# A Nanobody Against a FecR C-terminal Domain

The surface this nanobody covers is built from strands and adjoining helices, with aromatic and aliphatic side chains in the middle and charged ones around the rim. It belongs to a FecR C-terminal domain-containing protein from Williamwhitmania taraxaci. Every structure and outcome here is computed, and none has been measured in an experiment.

Target sequence: MPNGSKVSFFYREAPLYEVFQEIERQYNVRIQSMGISNRTYTGFFRKGNLKETLDLVCQPMSLTYSIQGRMVTIK

Starting nanobody: DVQLVESGGGLVQPGGSLRLSCAASESISSIRVMAWYRQGPGEQRELVAVIFIDGDSGYADSVKGRFTISRDNAKNMVYLLMSNLRPEDTAVYYCNRYKGDPWGQGTQVTVSS

This is the structural model for those sequences.
Amino acid sequence: MPNGSKVSFFYREAPLYEVFQEIERQYNVRIQSMGISNRTYTGFFRKGNLKETLDLVCQPMSLTYSIQGRMVTIK
Amino acid sequence: DVQLVESGGGLVQPGGSLRLSCAASESISSIRVMAWYRQGPGEQRELVAVIFIDGDSGYADSVKGRFTISRDNAKNMVYLLMSNLRPEDTAVYYCNRYKGDPWGQGTQVTVSS
């Protein structure tokens, strides 16, 4: 039996605000960012856990993040 | 840092197959994600396939079902097996630790009749 629907999100030059909105939806969090939401992202993430997803988005863009409750700050 | 050298590209007819190789200068057994990207003429680099340390893999829709990424940690190699190649697969292919810079020279794949 397959693992059910394993959801993956591939992006090609997508504005970060679109990527952040998807993360907010998938994990029920709010993302605050500091002047980066218009930067474009080429990468992917798979639904799993919030930390893995943030690593997959932030690492290739040299961004950092912190998590406090349901608030994520990215800079 | 880890240096990655791509090879295996070439000229191939539509419908053909190629296997790309990525040789790493250091062990990749602890690297969470290895990836293949490609950049076509006049285009920006795009992500093609990823492989996680746990063996899970992911593919862009444009190559799903035709390309297979694999890793051989004992040989410090990452591979991209490309089948049923199409002209739109023509690009320089790059291996990366999913970190962006630095990029290797890549390996050219040209699909034409």

Numbering runs sequentially along each chain, without an antibody scheme. At the start, binder L47, V50, F52 and Y98 gather around target F44, with Y98 also reaching target Y41, L56 and P60. At the rim, binder E43 and E46 pair with target R12, binder D54 and D56 with target R46, and binder R32 with target D55. Each round mutates the working design, the best so far, and is compared with it.

## Round 1: D56E and Y98I

The grip of the D56E, Y98I variant on the target is predicted to loosen. In CDR2, glutamate keeps the salt bridge to target R46 but drops the one to K6. In CDR3, isoleucine lies against target D55 and L56, giving up tyrosine's hydrogen bond to Y41 and its contacts with G43, F44 and P60. The pose shifts, trading contacts elsewhere, and neither mutation can be blamed alone.

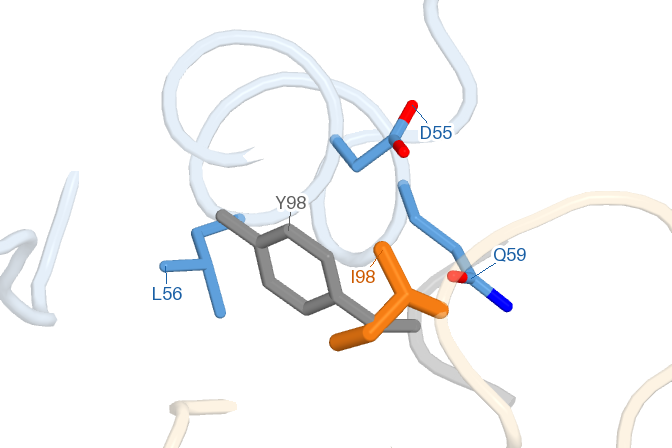
Y98I near target D55, L56 and Q59, with the old binder overlaid on the new pose, the old side chain gray, the new one orange and target residues blue. Throughout, dashed lines are the polar contacts of just the one model drawn; some don't hold up in repeat predictions, and the text doesn't count them.

## Round 2: F52R

The computed verdict on F52R is a large loss. This CDR2 phenylalanine rests against target F44, R46 and L56, whereas the arginine variant cannot be placed reliably. A positive charge probably suits neither the hydrophobic patch nor the neighbouring R46.

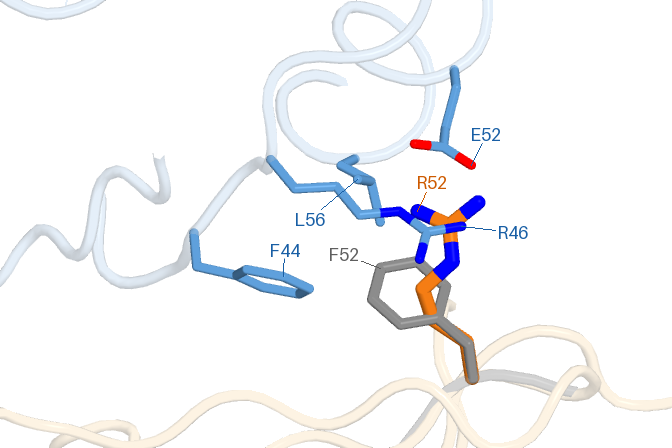
F52R overlaid on the earlier pose, with target F44, R46, E52 and L56.

## Round 3: G58L

Bearing G58L, the binder is expected to bind less strongly. The CDR2 glycine only grazes target F10. Leucine reaches target S8 and F44, while binder Q44 loses touch with target E13. The added contact does not pay, perhaps because a side chain here disturbs how the binder sits.

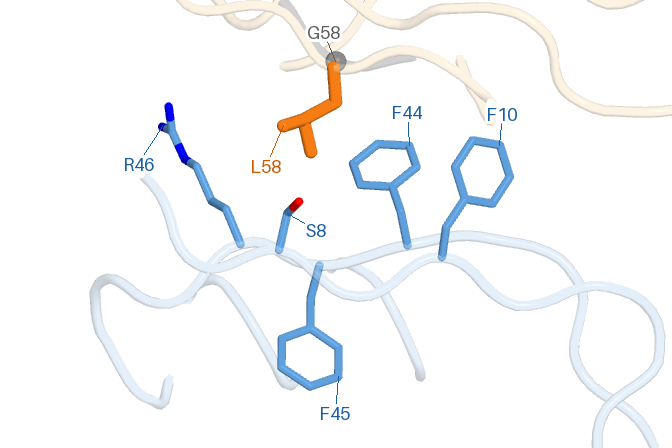
G58L beside target S8, F10 and F44.

## Round 4: D56F

The modelled grip of the D56F variant loosens sharply. Aspartate forms salt bridges with target K6 and R46, and with phenylalanine the complex has no dependable pose. A neutral ring cannot balance those positive charges, which is the likely cost.

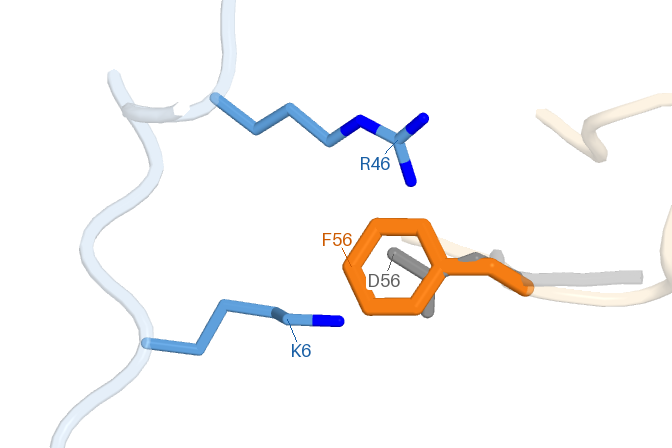
D56F overlaid on the earlier pose, with target K6 and R46.

## Round 5: R32A

The prediction for R32A is a loss. This CDR1 arginine sits near the like charge of target K51 but forms a salt bridge with D55. Alanine is too short to reach that far, a plausible cause, although the variant's placement is uncertain.

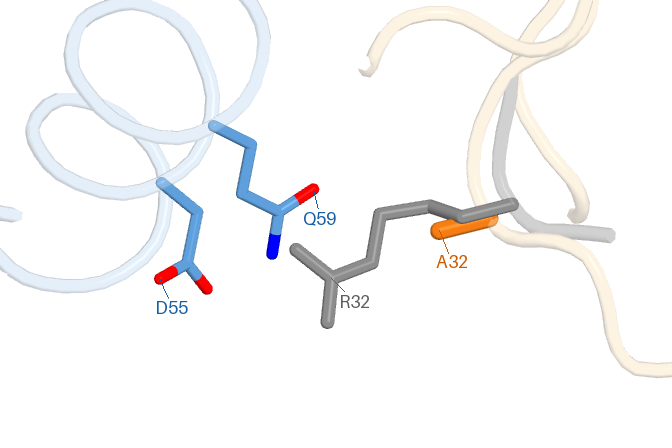
R32A with target D55 and Q59.

## Round 6: G58M

With G58M, predicted binding weakens. Methionine replaces the glycine that skims target F10, and no trustworthy pose emerges. Taken with leucine, this suggests little room for bulk here, whether branched or flexible.

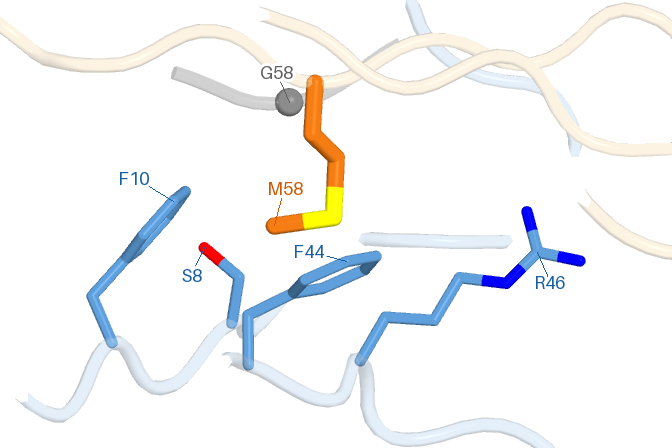
G58M near target S8, F10, F44 and R46.

## Round 7: G100P

The grip of the G100P variant is predicted to tighten. The CDR3 glycine has no lasting contact, whereas proline settles against target P60, and binder V33 now meets target F44. Proline offers a compact nonpolar surface and probably stiffens the loop too. G100P enters the working design.

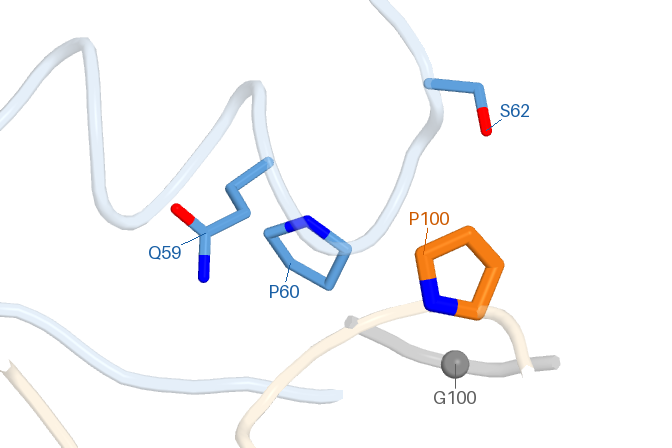
G100P with target Q59, P60 and S62.

## Round 8: R32Y

For R32Y, the computed result is essentially no change. Arginine's contact and salt bridge with target D55 give way to a tyrosine that leans on target E52 and hydrogen-bonds to E52 and R46. The exchange appears even, and the working design keeps arginine.

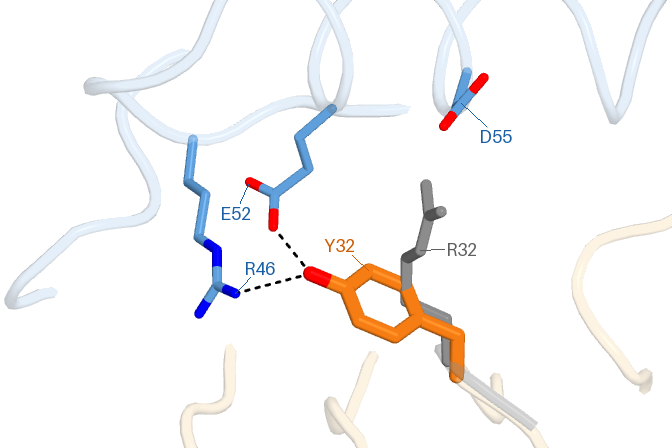
R32Y among target R46, E52 and D55.

## Round 9: R32S and K99Y

Carrying R32S and K99Y, the binder is expected to bind far less strongly. Serine gives up the bridge to target D55 and finds no replacement. In CDR3, tyrosine keeps lysine's contact with target Q59 and adds P60, but binder V33 leaves target F44 and other contacts lapse. The lost bridge may matter, though the mutations are not separated.

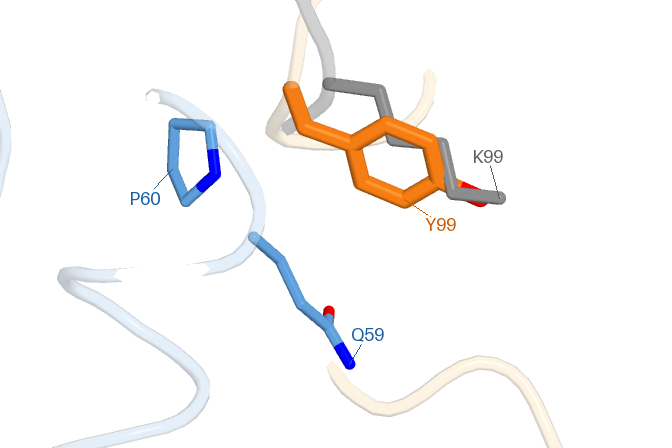
K99Y beside target Q59 and P60.

## Round 10: V50L and Y98W

The modelled hold of the V50L, Y98W variant slackens. In CDR2, leucine keeps valine's contact with target F44 but loses F10. Tryptophan stays against target G43, L56 and P60, yet parts from F44 and lacks tyrosine's hydrogen bond to Y41. Both side chains grow, and together they may crowd a close fit.

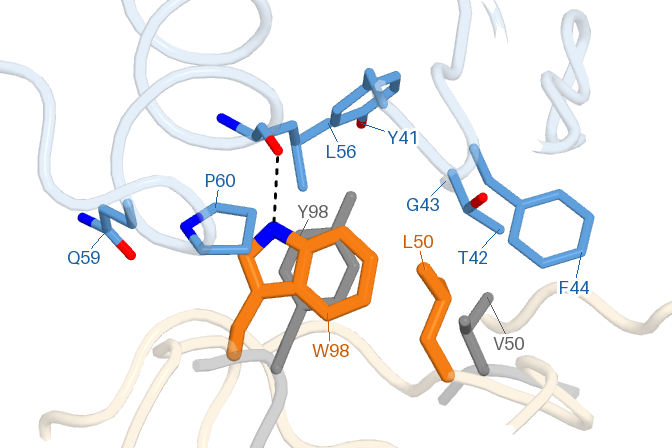
Y98W and V50L with target Y41, G43, F44, L56 and P60.

## Round 11: S57T

The predicted effect of S57T is negligible. This CDR2 serine only brushes target V7, and threonine makes no consistent contact. The position seems peripheral, and serine stays.

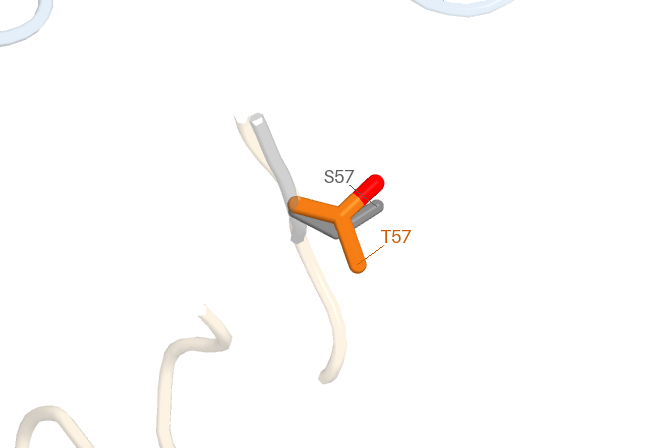
S57T, with no target residue close enough to be drawn.

## Round 12: K99T

Bearing K99T, the binder is predicted to bind more strongly. Lysine and threonine both lie against target Q59, so the contacts do not explain the gain. A shorter, less mobile side chain might help steady CDR3. K99T joins G100P in the working design.

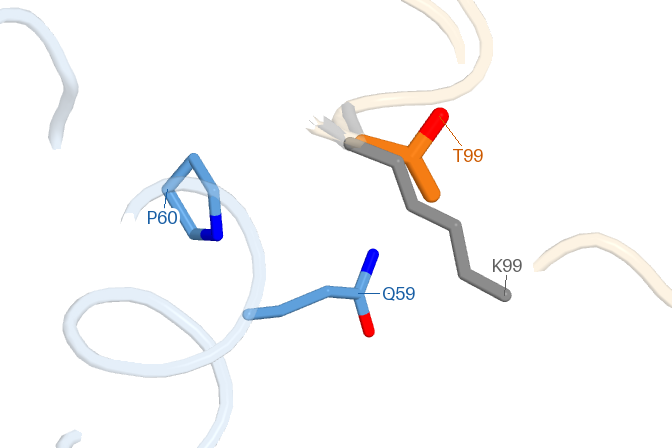
K99T next to target Q59 and P60.

## Round 13: P100R

The computed grip of the P100R variant loosens greatly. Arginine abandons target P60 for S62. Although binder F52 gains target E52, binder V33 loses target F44 and binder Y98 loses target G43. The disturbance spreads inward, consistent with proline supporting the fit of the whole loop.

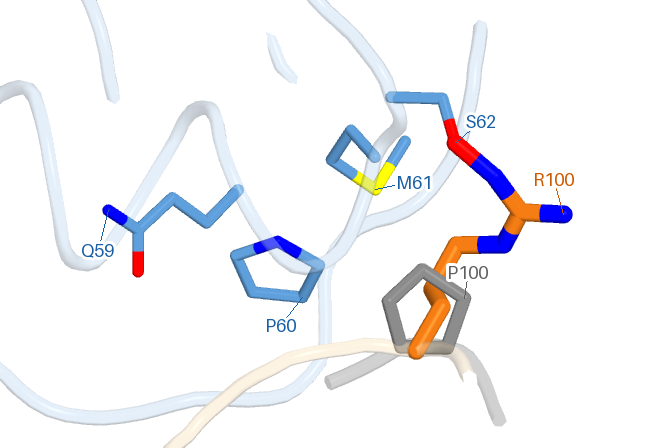
P100R with target Q59, P60, M61 and S62.

## Round 14: R32Y and D54G

The prediction for R32Y with D54G is a gain. Tyrosine trades arginine's bridge to target D55 for a hydrogen bond and close contact with E52. In CDR2, glycine surrenders aspartate's bridge to target R46, which binder D56 still engages.

R32Y alone was neutral, hinting that D54G or the combination helps, perhaps by freeing the CDR2 turn. However, D54G is never tried alone, and K99T has arrived since that comparison. Both mutations are carried forward.

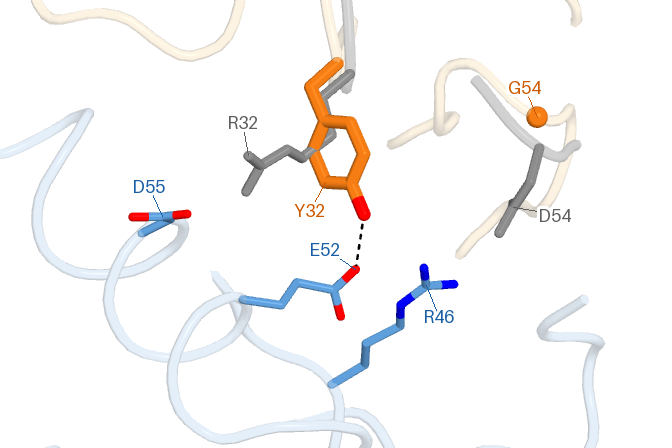
R32Y and D54G with target R46, E52 and D55.

## Round 15: M34L and P100G

With M34L and P100G, expected binding is much weaker. Neither methionine nor leucine at CDR1 position 34 holds a contact with the target. Glycine at 100 forfeits target P60, and binder Q44 loses a backbone hydrogen bond to target R12. Undoing round 7 is the likelier cause, though M34L may contribute.

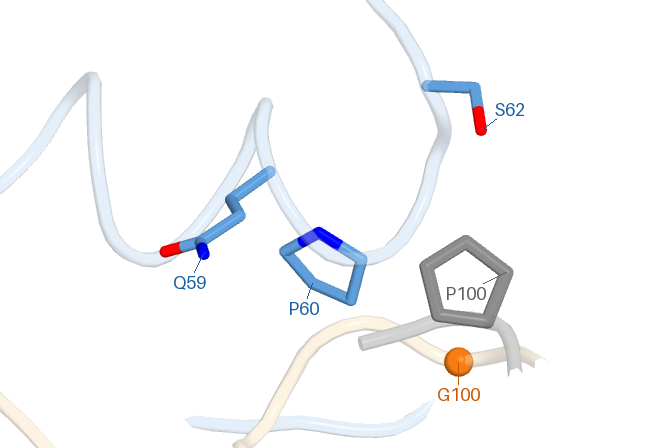
P100G near target Q59, P60 and S62.

## Round 16: Y32I

The grip of the Y32I variant is predicted to loosen. Tyrosine's hydrogen bond and contact with target E52 disappear, and isoleucine finds no stable partner. Hydrophobic bulk alone seems insufficient on this charged rim.

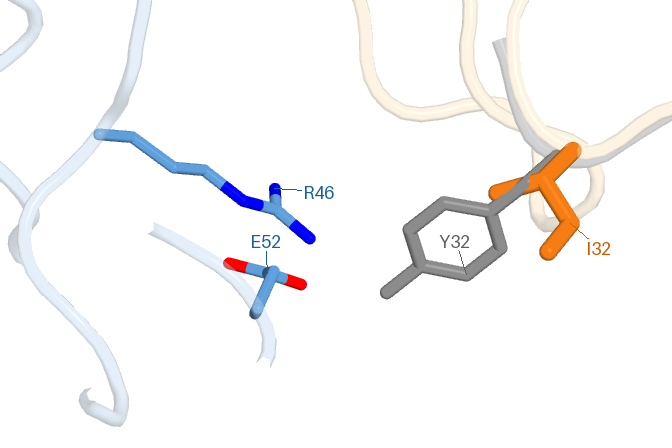
Y32I with target R46 and E52.

## Round 17: P100K

The computed verdict on P100K is a heavy loss. Lysine replaces the proline that meets target P60, and the resulting pose is too uncertain to interpret. Like arginine and glycine, it lacks the rigid ring this position appears to favor.

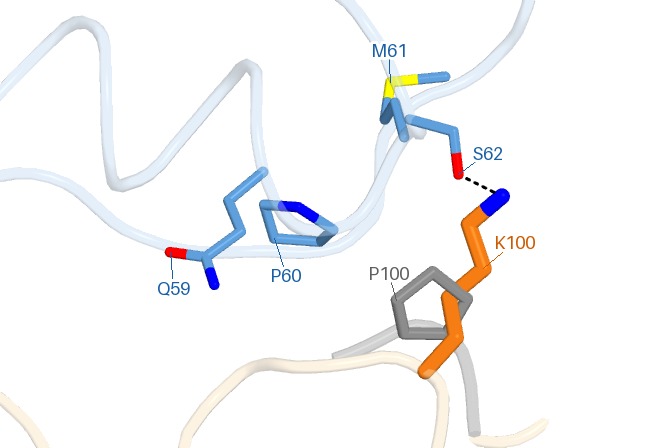
P100K with target Q59, P60, M61 and S62.

## Round 18: Y32S

Bearing Y32S, the binder is predicted to bind far less strongly. Serine loses target E52 and only skims Q59, while binder V33 slips off target F44. A hydroxyl apparently helps only on a side chain long enough to deliver it.

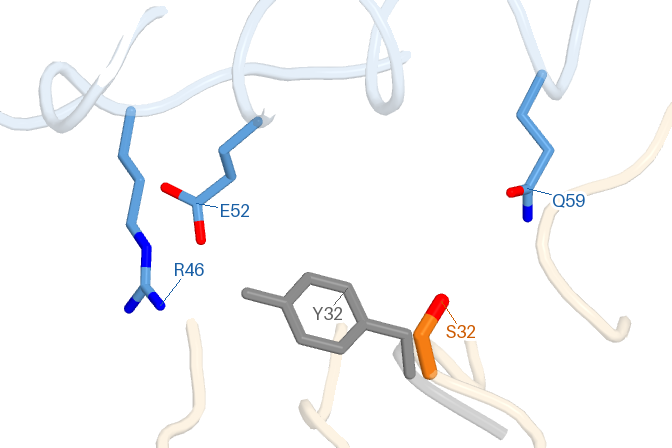
Y32S with target R46, E52 and Q59.

## Round 19: Y59D and Y98W

The modelled hold of the Y59D, Y98W variant weakens. At CDR2 position 59, tyrosine and aspartate alike only graze target F10. Tryptophan covers the same target residues as Y98 but loses the hydrogen bonds to Y41 and the F44 backbone, and binder V33 and T99 lose their contacts. The missing hydroxyl is a reasonable suspect, though Y98W is again not isolated.

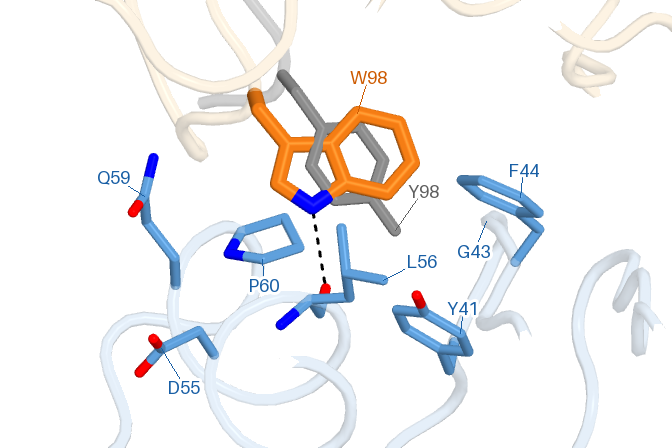
Y98W among target Y41, G43, F44, L56, Q59 and P60.

## The final design

The best design is that of round 14, carrying R32Y, D54G, K99T and G100P. It is predicted to bind far better than the starting nanobody, with a confidently modelled interface.

Final sequence: DVQLVESGGGLVQPGGSLRLSCAASESISSIYVMAWYRQGPGEQRELVAVIFIGGDSGYADSVKGRFTISRDNAKNMVYLLMSNLRPEDTAVYYCNRYTPDPWGQGTQVTVSS

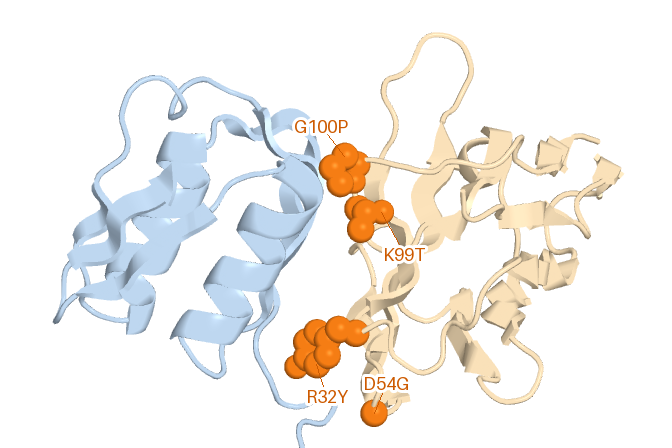
The final complex, with the target pale blue, the binder pale orange and the side chains that differ from the start as orange spheres.

## What this target wants

The predictions favor a hydrophobic centre, with binder V33, L47, V50 and F52 around target F44, and no arginine at 52. Binder Y98 combines ring contacts with hydrogen bonds to target Y41 and the nearby backbone. Every variant replacing it fares worse, although each carries a second mutation. Further along CDR3, the models prefer threonine at 99 against target Q59 and proline at 100 against target P60, where glycine, lysine and arginine are best avoided.

At the rim, binder position 32 does best with a long side chain ending in a polar group, either tyrosine for target E52 or arginine for D55. Alanine, serine and isoleucine fall short. Aspartate is favored at binder position 56, facing target R46, while position 54 can be glycine, at least alongside Y32. Binder E43 and E46 pair with target R12 in the final model but are never varied. Position 58 is best left as glycine, since added bulk there is predicted to weaken binding even when it makes new contacts.